Substitutions in an antibody Fv designed against RelE

The target is the addiction module toxin RelE: MFKIKFKESVAKDLKKISKVEISKILTKIETDLPTKAEILPNLKGEFLGLKKYRIGDYRVIFCLLDETTILITRIGHRGSVYKVK

The starting Fv, numbered sequentially along each chain, is: VH: QVQLVESGPEMRKPGESLKISCKTSGYSFSDYPHAWVRQLPGKGLQWMGIIWDAIDLIRYHPSVQGHVTMSTDSSLTTAYLQWSSLKASDTGIYYCARVGVSKYDLLILDSWGQGTLVTVSS VL: DIQLTQSPDSLAVSLGERATINCKSSQSLLYKYVKKNKLAWYQHKSGQPPKLLFFWASNRASGVSDRFSGSGSGTDFTLTIDNLQAEDVALYYCQHTSYYKLNFGQGTKLEIK

Predicted starting complex, target first:
């Protein structure tokens, strides 16, 4: 069973998202992502070696730190989540 | 065009500090983890650690944890390996490498620096 | 942690003959979701940095001669060099990677007999 950790910067990502969507996203991260994380492919291009998980128009960017830990590195809308400010 | 160029050979005495560098070019530095791998005299290749600044990941092999420090400077596209107090047993060749991540998390060391000879003797 | 044991530690093979290097892991390296093995092979020639030969046990890296082949599954893996050439003298390593760990086998020294 994977435990979920969030990179500290994700707090800023969530501030840009409505509370209704945050609740939906976090529920999917806790209930669905652990069963899919290992089979999801790594991203191409920027941030090669990270994975994405789709929830509607939102994307959760993550990696597997170890056998029991998923690290969430970004959460955002599909149009902006890959951009670095 | 992918290049990793390490700093030159070093001679030191036990107890001295040392910082060696791995300057990269031809790719986006923060898109890849970087690794340090050493070969001690009469020994095989041993990974020392892996660092990825984009996600603040640093992982050391247990045999060097607490003895060395890895760091990066993304503005200089450079990875560093540092000792605060060298031992004679640190004598060896130190390679930096770019870590490619294959589909489903297979890590490969797909590009390597030329190696830095570190000699530590009284 | 997974331990990789190579055999032999060294071998000498005549030019034009076949060299065989084995790697055995303490646990299966088979990635159950895609039935691929998380193992790579490297060549390390004197005075040069190491060079990737194979990933996923049998997938040839760019620029690696057809004389080399990688095979095996689960816990037992083999690197084979056919028609041995003088430039093949090197140390050879298998590697397993998982969760940002980069474990190497102890290495096998290949020489010309």
């Amino acid at each position: 069973m994977f435990k979920i950790k969030f990179k500290e910067s994700v707090a800023k990502d969530l501030k840009k998202i409505s509370k209704v969507e945050i609740s939906k996203i976090l529920t999917k991260i806790e209930t669905d992502l652990p069963t899919k994380a290992e089979i999801l492919p790594n991203l191409k291009g920027e941030f090669l070696g990270l994975k994405k998980y789709r929830i509607g128009d939102y994307r959760v960017i993550f990696c597997l730190l170890d056998e029991t830990t998923i690290l969430i590195t970004r959460i955002g809308h599909r149009g902006s989540v890959y951009k670095v400010k | 065009q992918v290049q990793l160029v390490e700093s030159g050979p070093e001679m030191r005495k036990p107890g001295e500090s040392l910082k060696i560098s791995c300057k990269t070019s031809g790719y986006s530095f923060s898109d890849y983890p970087h690794a340090w791998v050493r070969q001690l005299p009469g020994k095989g290749l041993q990974w020392m650690g892996i660092i990825w600044d984009a996600i603040d990941l640093i992982r050391y092999h247990p045999s060097v944890q607490g003895h060395v420090t890895m760091s990066t400077d993304s503005s200089l596209t450079t990875a560093y390996l540092q000792w605060s107090s060298l031992k004679a047993s640190d004598t060896g060749i130190y390679y930096c490498a770019r870590v490619g991540v294959s589909k489903y998390d297979l890590l490969i060391l797909d590009s390597w620096g030329q190696g830095t000879l570190v000699t530590v003797s009284s | 942690d997974i331990q990789l044991t190579q055999s032999p530690d060294s071998l000498a093979v005549s030019l034009g003959e076949r060299a065989t290097i084995n790697c055995k892991s303490s646990q299966s390296l088979l990635y159950k979701y895609v039935k691929k093995n998380k193992l790579a092979w490297y060549q390390h020639k004197s005075g040069q940095p190491p060079k990737l030969l194979f990933f996923w046990a049998s997938n040839r890296a760019s620029g690696v001669s057809d004389r080399f082949s990688g095979s095996g599954s689960g816990t037992d893996f083999t690197l084979t060099i056919d028609n041995l050439q003088a430039e093949d003298v090197a140390l050879y390593y298998c590697q397993h990677t998982s969760y940002y760990k980069l474990n190497f086998g102890q290495g096998t020294k290949l020489e010309i007999k």

All structures and binding effects described here are computed, and none is measured.

Computational assessment of heavy-chain tyrosine 104 to alanine places it far below the starting design, which is the initial baseline. Tyr104, in CDR-H3, rests against target Ile39 and hydrogen-bonds through its backbone to target Asn42. The mutant cannot be placed reliably on RelE. Alanine retains the backbone groups, so removal of the large side chain is the likely cause.

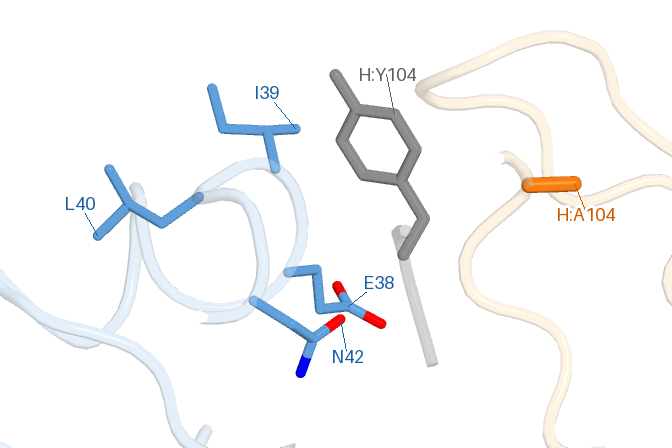
Heavy-chain tyrosine 104 to alanine, overlaid on the baseline pose, with the old side chain in gray, the new one in orange and target Glu38, Ile39, Leu40 and Asn42 in blue. The close-ups each come from a single predicted structure, whose polar contacts are dashed; the text goes by what most predictions agree on, which may be fewer bonds.

Heavy-chain tyrosine 104 to asparagine is of interest because it is predicted to impair binding, though less severely than alanine. No dependable pose emerges to show what becomes of the contacts with target Ile39 and Asn42. A small polar amide is probably an inadequate replacement for the broad packing surface of a ring.

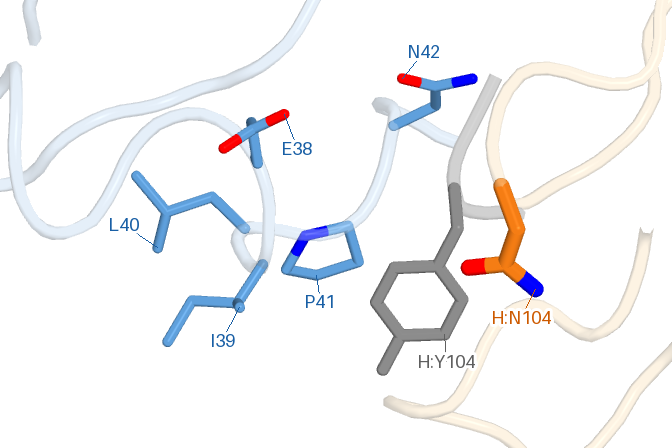
Heavy-chain tyrosine 104 to asparagine, with target residues Glu38 through Asn42.

The light-chain tyrosine 99 to glycine mutant is expected to lose much of its affinity. Tyr99, in CDR-L3, hydrogen-bonds to target Glu38 and lies along target Leu64, Leu65, Asp66 and Glu67. Glycine has no side chain for either role and may also loosen the loop. The position of the mutant on the target is uncertain.

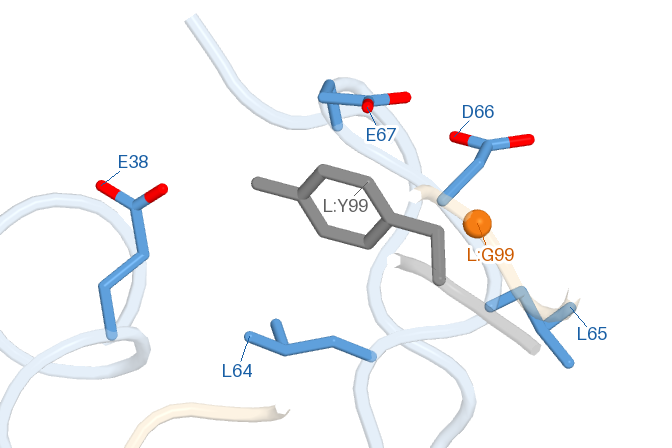
Light-chain tyrosine 99 to glycine, with target Glu38 and Leu64 through Glu67.

Against the target, the light-chain tyrosine 99 to asparagine mutant performs far worse than the baseline in the model, and it also lacks a trustworthy pose. Asparagine can form hydrogen bonds, but it is probably too short to reach target Glu38 while covering the stretch from Leu64 to Glu67.

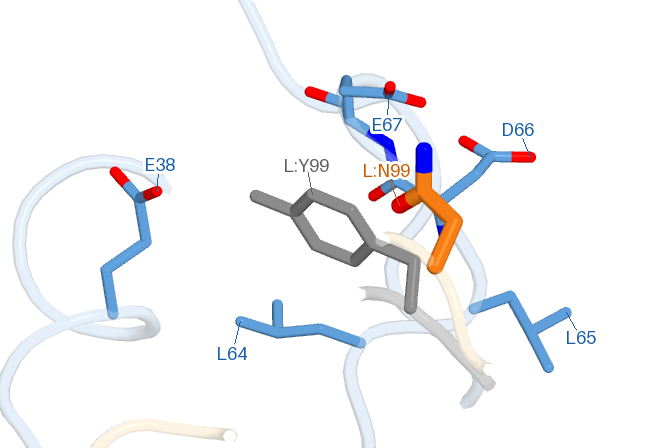
Light-chain tyrosine 99 to asparagine, overlaid on the baseline pose, with target Glu38 and Leu64 through Glu67.

Modelling of heavy-chain aspartate 105 to tyrosine puts it far below the baseline. Asp105, in CDR-H3, forms a salt bridge with target Lys51 and hydrogen-bonds to target Asn42 through both backbone and side chain. The mutant has no well-defined binding mode. Tyrosine removes the negative charge and adds bulk, either of which could disrupt this polar site.

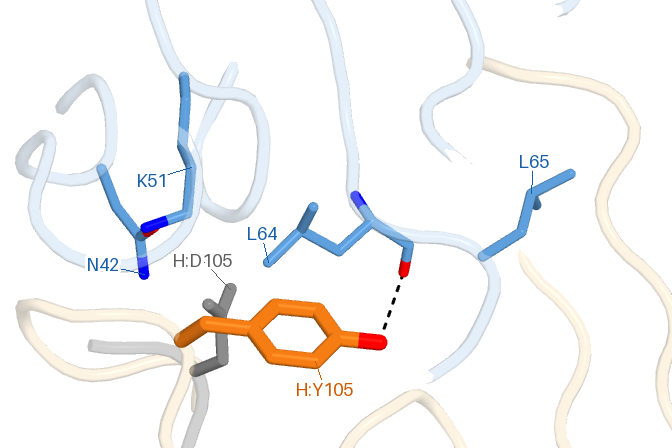
Heavy-chain aspartate 105 to tyrosine, with target Asn42, Lys51, Leu64 and Leu65.

Heavy-chain lysine 103 to glutamate merits attention because it improves predicted binding. Lys103, in CDR-H3, packs against target Pro41, whereas glutamate only grazes target Pro41, Asn42 and Lys44. Closer packing therefore does not explain the gain. A plausible reason is electrostatic, since a negative side chain replaces a positive one near target Lys44. Glu103 is carried forward in the new baseline.

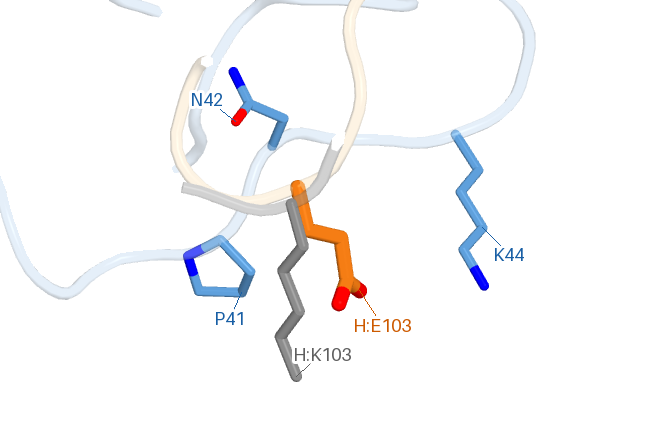
Heavy-chain lysine 103 to glutamate, with target Pro41, Asn42 and Lys44.

The heavy-chain aspartate 31 to lysine mutant is expected to keep roughly the affinity of the baseline. Asp31, in CDR-H1, makes marginal contact with target Leu48, and lysine adds only an equally faint contact with target Glu46. Tolerance of a charge reversal suggests a peripheral position. The substitution is not retained.

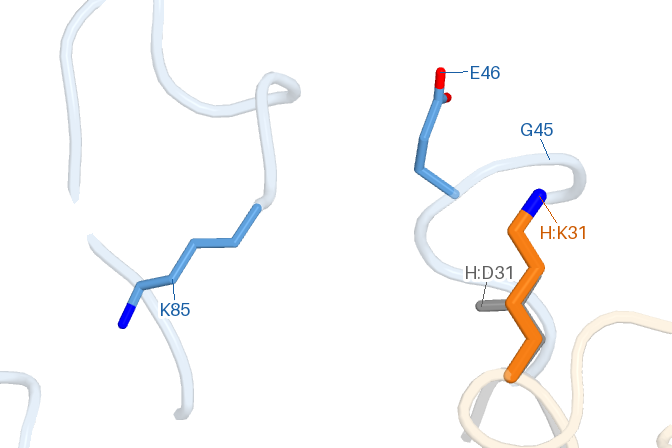
Heavy-chain aspartate 31 to lysine, with target Gly45, Glu46 and Lys85.

The light-chain tyrosine 31 to histidine mutant performs on par with the baseline in the calculation. Tyr31, in CDR-L1, hydrogen-bonds to the backbone of target Glu38, a residue that the shorter histidine scarcely reaches. Elsewhere, heavy-chain Asp56 gains a salt bridge with target Lys7, and heavy-chain Glu103 settles against target Pro41. These contacts may offset the lost bond, or that bond may contribute little. The baseline keeps Tyr31.

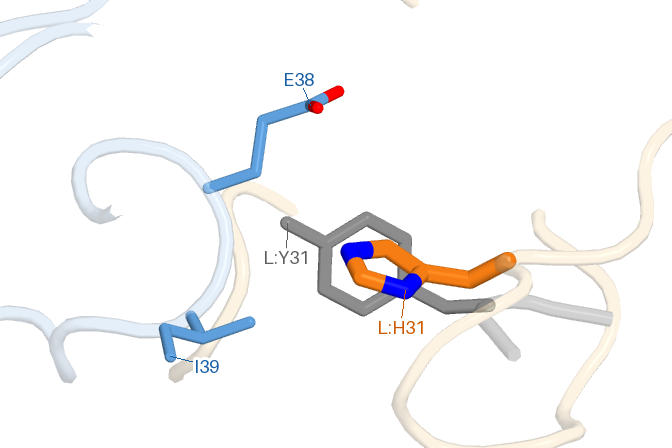
Light-chain tyrosine 31 to histidine, with target Glu38 and Ile39.

Evaluation of light-chain tyrosine 99 to asparagine, now on the baseline carrying heavy-chain Glu103, again places predicted binding far lower, with no reliable pose. In this baseline Tyr99 covers target Leu64 through Glu67 but shows no hydrogen bond to target Glu38. The persistence of the penalty suggests that ring packing is a major part of its contribution.

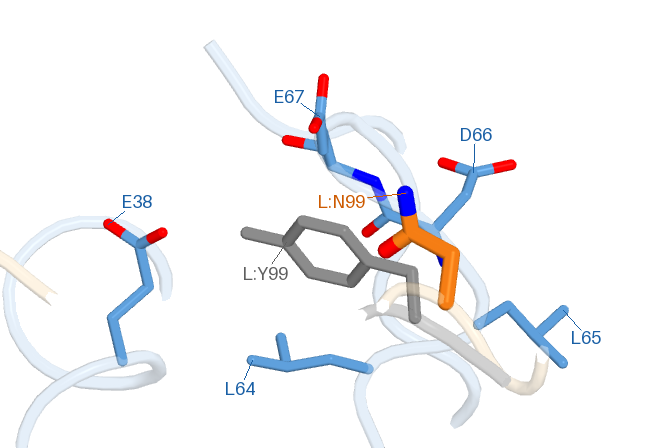
Light-chain tyrosine 99 to asparagine, beside target Glu38, Leu64, Leu65, Asp66 and Glu67.

Heavy-chain alanine 54 to leucine is notable because it is computed to improve binding. Both residues at this CDR-H2 position make the same backbone hydrogen bond to target Lys7, and the only added contact is between heavy-chain Glu103 and target Pro41. Leucine offers more hydrophobic surface, but its own contacts do not account for the gain. Leu54 joins Glu103 in the baseline.

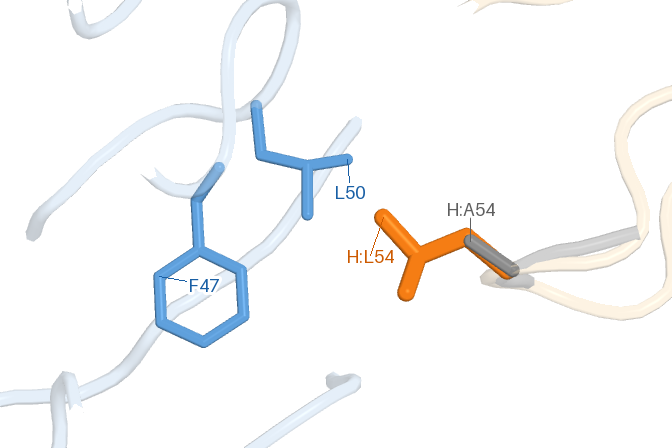
Heavy-chain alanine 54 to leucine, with target Phe47 and Leu50.

The light-chain tyrosine 99 to proline mutant is predicted to lose affinity sharply. Proline still touches target Leu64 and Asp66, but it gives up the packing against Leu65 and Glu67 and the hydrogen bond to Glu38 that tyrosine makes in this baseline. Heavy-chain Ile55 also loses contact with target Thr73. The compact proline ring apparently covers too little of the surface, and it may constrain the loop unfavorably.

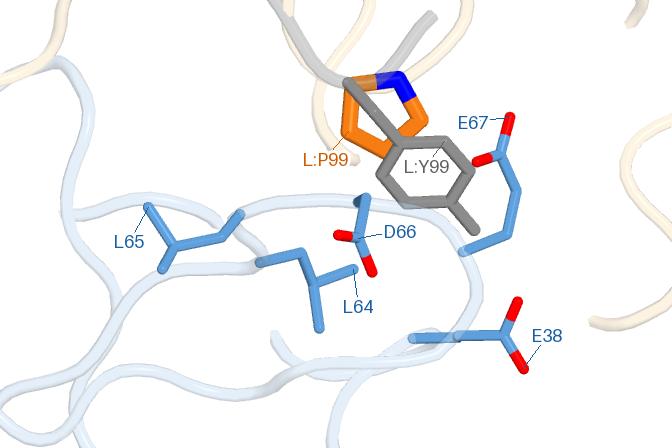
Light-chain tyrosine 99 to proline, with target Glu38 and Leu64 through Glu67.

Against RelE, the modelled heavy-chain leucine 57 to phenylalanine mutant performs worse than the baseline. Leu57, in CDR-H2, only brushes target Leu65, while phenylalanine packs against it. The added contact brings no net benefit, and the contacts alone do not reveal why.

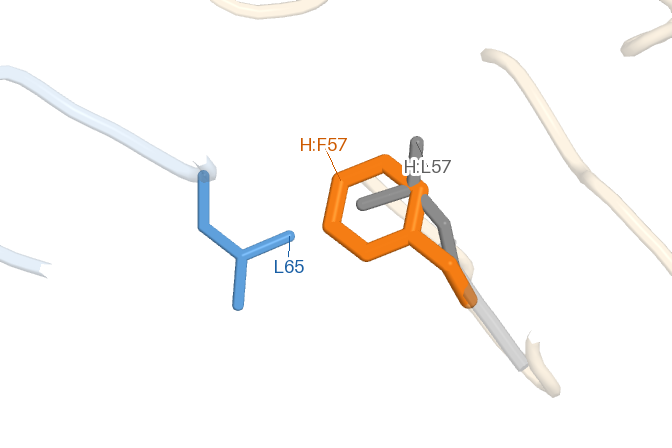
Heavy-chain leucine 57 to phenylalanine, with target Leu65.

Computation ranks heavy-chain arginine 59 to methionine far below the baseline. Arg59, in CDR-H2, donates a hydrogen bond to the backbone of target Leu65, whereas methionine can only pack against that residue. Heavy-chain Leu57 gains packing with target Leu65, as does light-chain Tyr100 with target Cys63, and heavy-chain Ser102 gains a backbone hydrogen bond to target Asn42. However, heavy-chain Tyr104 and Asp105 lose their backbone bonds to Asn42, and heavy-chain Glu103 leaves target Pro41. The arginine may thus help position the wider interface in a way that extra hydrophobic contact cannot.

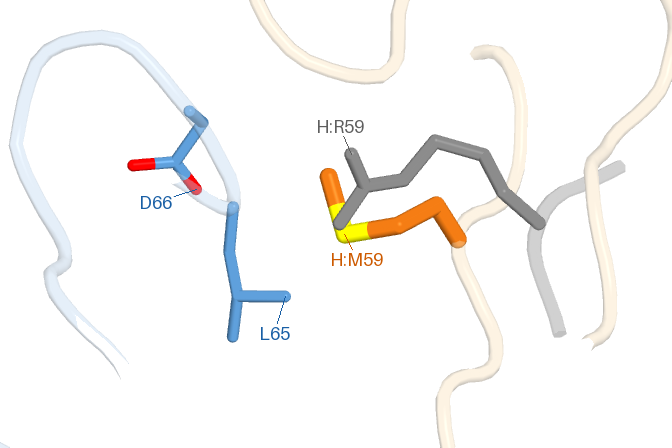
Heavy-chain arginine 59 to methionine, with target Leu65 and Asp66.

Light-chain tyrosine 100 to glutamine is informative because it greatly impairs predicted binding. Tyr100, in CDR-L3, lies against target Leu65, and the mutant yields no convincing arrangement of the complex. A flexible polar side chain is presumably a poorer partner for this leucine than an aromatic ring.

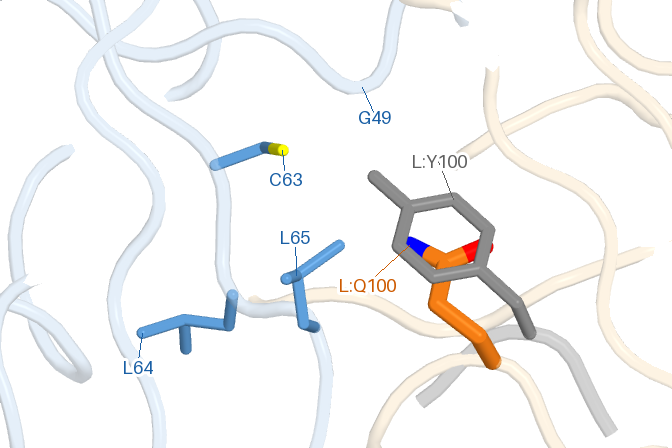
Light-chain tyrosine 100 to glutamine, with target Gly49, Cys63, Leu64 and Leu65.

The heavy-chain leucine 57 to isoleucine mutant is expected to suffer a large loss of affinity. Isoleucine turns a glancing contact with target Leu65 into direct packing, while heavy-chain Tyr104 loses its contact with target Ile39. Both replacements at position 57 thus engage Leu65 more closely and fare worse. One interpretation is that added bulk, or branching near the backbone, disturbs how the Fv sits on the target.

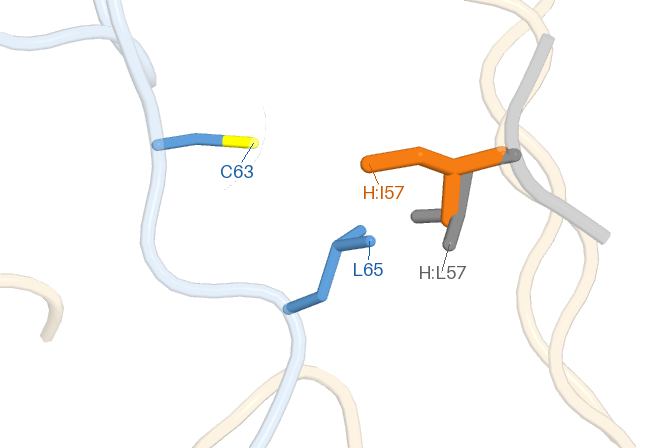
Heavy-chain leucine 57 to isoleucine, with target Cys63 and Leu65.

In the predictions, the heavy-chain glutamate 103 to glutamine mutant performs worse than the baseline. Glu103 rests on target Pro41, whereas glutamine packs against target Asn42 and hydrogen-bonds to its backbone. Heavy-chain Val101 gains a main-chain hydrogen bond with target Phe47, but heavy-chain Tyr104 loses contact with target Leu40, and heavy-chain Asp105 loses its backbone bond to Asn42. Glutamate outperforms both lysine and its own neutral counterpart, which supports a preference for negative charge here.

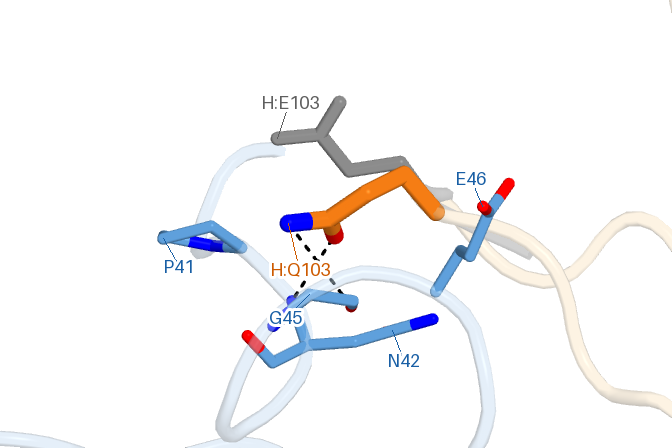
Heavy-chain glutamate 103 to glutamine, with target Pro41, Asn42, Gly45 and Glu46.

Modelling of heavy-chain serine 102 to threonine places it above the baseline. Ser102, in CDR-H3, hardly contacts target Asn42, whereas Thr102 hydrogen-bonds to it through the backbone. Its heavy-chain neighbors also engage Asn42, Val101 by packing and Glu103 by a bond between backbones. At target Lys7, a salt bridge from heavy-chain Asp56 appears as the backbone bond from heavy-chain Leu54 disappears, and heavy-chain Tyr104 loses its packing against target Ile39 and Leu40. The branched threonine may favor a loop shape that fits Asn42 well enough to outweigh these losses. Thr102 enters the baseline.

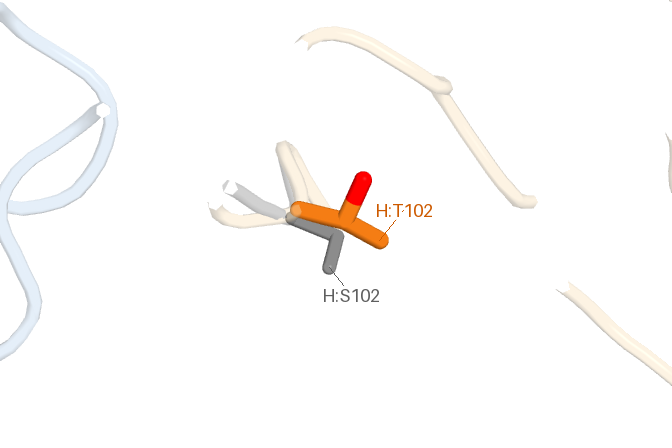
Heavy-chain serine 102 to threonine, with no target residue near enough to be drawn.

Heavy-chain tryptophan 52 to aspartate deserves note because it is predicted to impair binding severely. Trp52, in CDR-H2, covers target Gly49 and Leu50, while aspartate makes no consistent target contact. Heavy-chain Glu103 also loses the salt bridge that it forms with target Lys44 in the baseline. New contacts from heavy-chain Leu54, Ile55 and Tyr104 to target Lys7, Cys63 and Ile39, respectively, do not compensate. A small charged group is probably ill suited to this nonpolar patch.

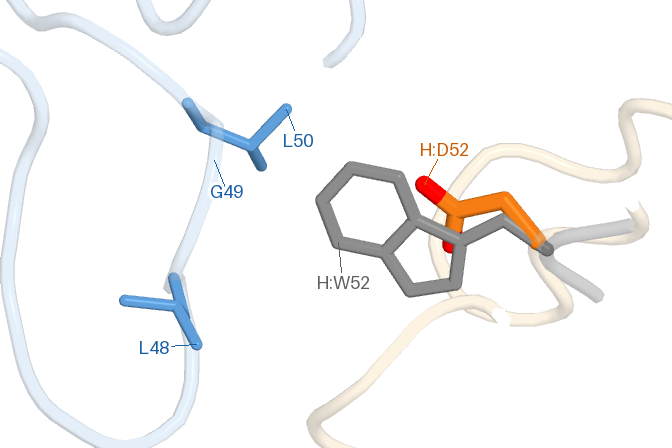
Heavy-chain tryptophan 52 to aspartate, with target Leu48, Gly49 and Leu50.

The best design overall carries three heavy-chain substitutions: alanine 54 to leucine, serine 102 to threonine and lysine 103 to glutamate. It is predicted to bind far better than the starting design, and its interface is modelled with moderate confidence.

Its sequence is: VH: QVQLVESGPEMRKPGESLKISCKTSGYSFSDYPHAWVRQLPGKGLQWMGIIWDLIDLIRYHPSVQGHVTMSTDSSLTTAYLQWSSLKASDTGIYYCARVGVTEYDLLILDSWGQGTLVTVSS VL: DIQLTQSPDSLAVSLGERATINCKSSQSLLYKYVKKNKLAWYQHKSGQPPKLLFFWASNRASGVSDRFSGSGSGTDFTLTIDNLQAEDVALYYCQHTSYYKLNFGQGTKLEIK

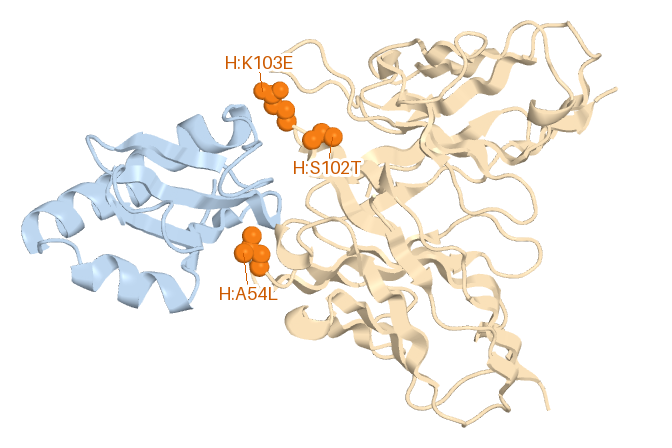
The final complex, with RelE in pale blue, the Fv in pale orange and the side chains of heavy-chain Leu54, Thr102 and Glu103 as orange spheres.

Taken together, the predictions favor large aromatic side chains at the main packing sites on RelE. Light-chain Tyr99 and Tyr100 cover the region around target Leu65, heavy-chain Trp52 covers target Gly49 and Leu50, and heavy-chain Tyr104 lies along target Ile39 to Pro41, resting on Pro41 in the final model. The preferred polar partners are all on the heavy chain: Asp105 for target Asn42 and Lys51, an acidic residue at 103 for target Lys44, and Arg59 as a hydrogen-bond donor to the backbone of target Leu65. Threonine is favored at heavy-chain 102, apparently for its effect on the loop backbone near Asn42, and leucine at heavy-chain 54 for reasons that remain unclear.

Position 31 of each chain tolerates the substitution tested there without benefit. The predictions argue against shrinking the aromatic residues at the main packing sites, removing the charges at heavy-chain 59, 103 and 105, and replacing heavy-chain Leu57 with phenylalanine or isoleucine, even though both make closer contact with the target.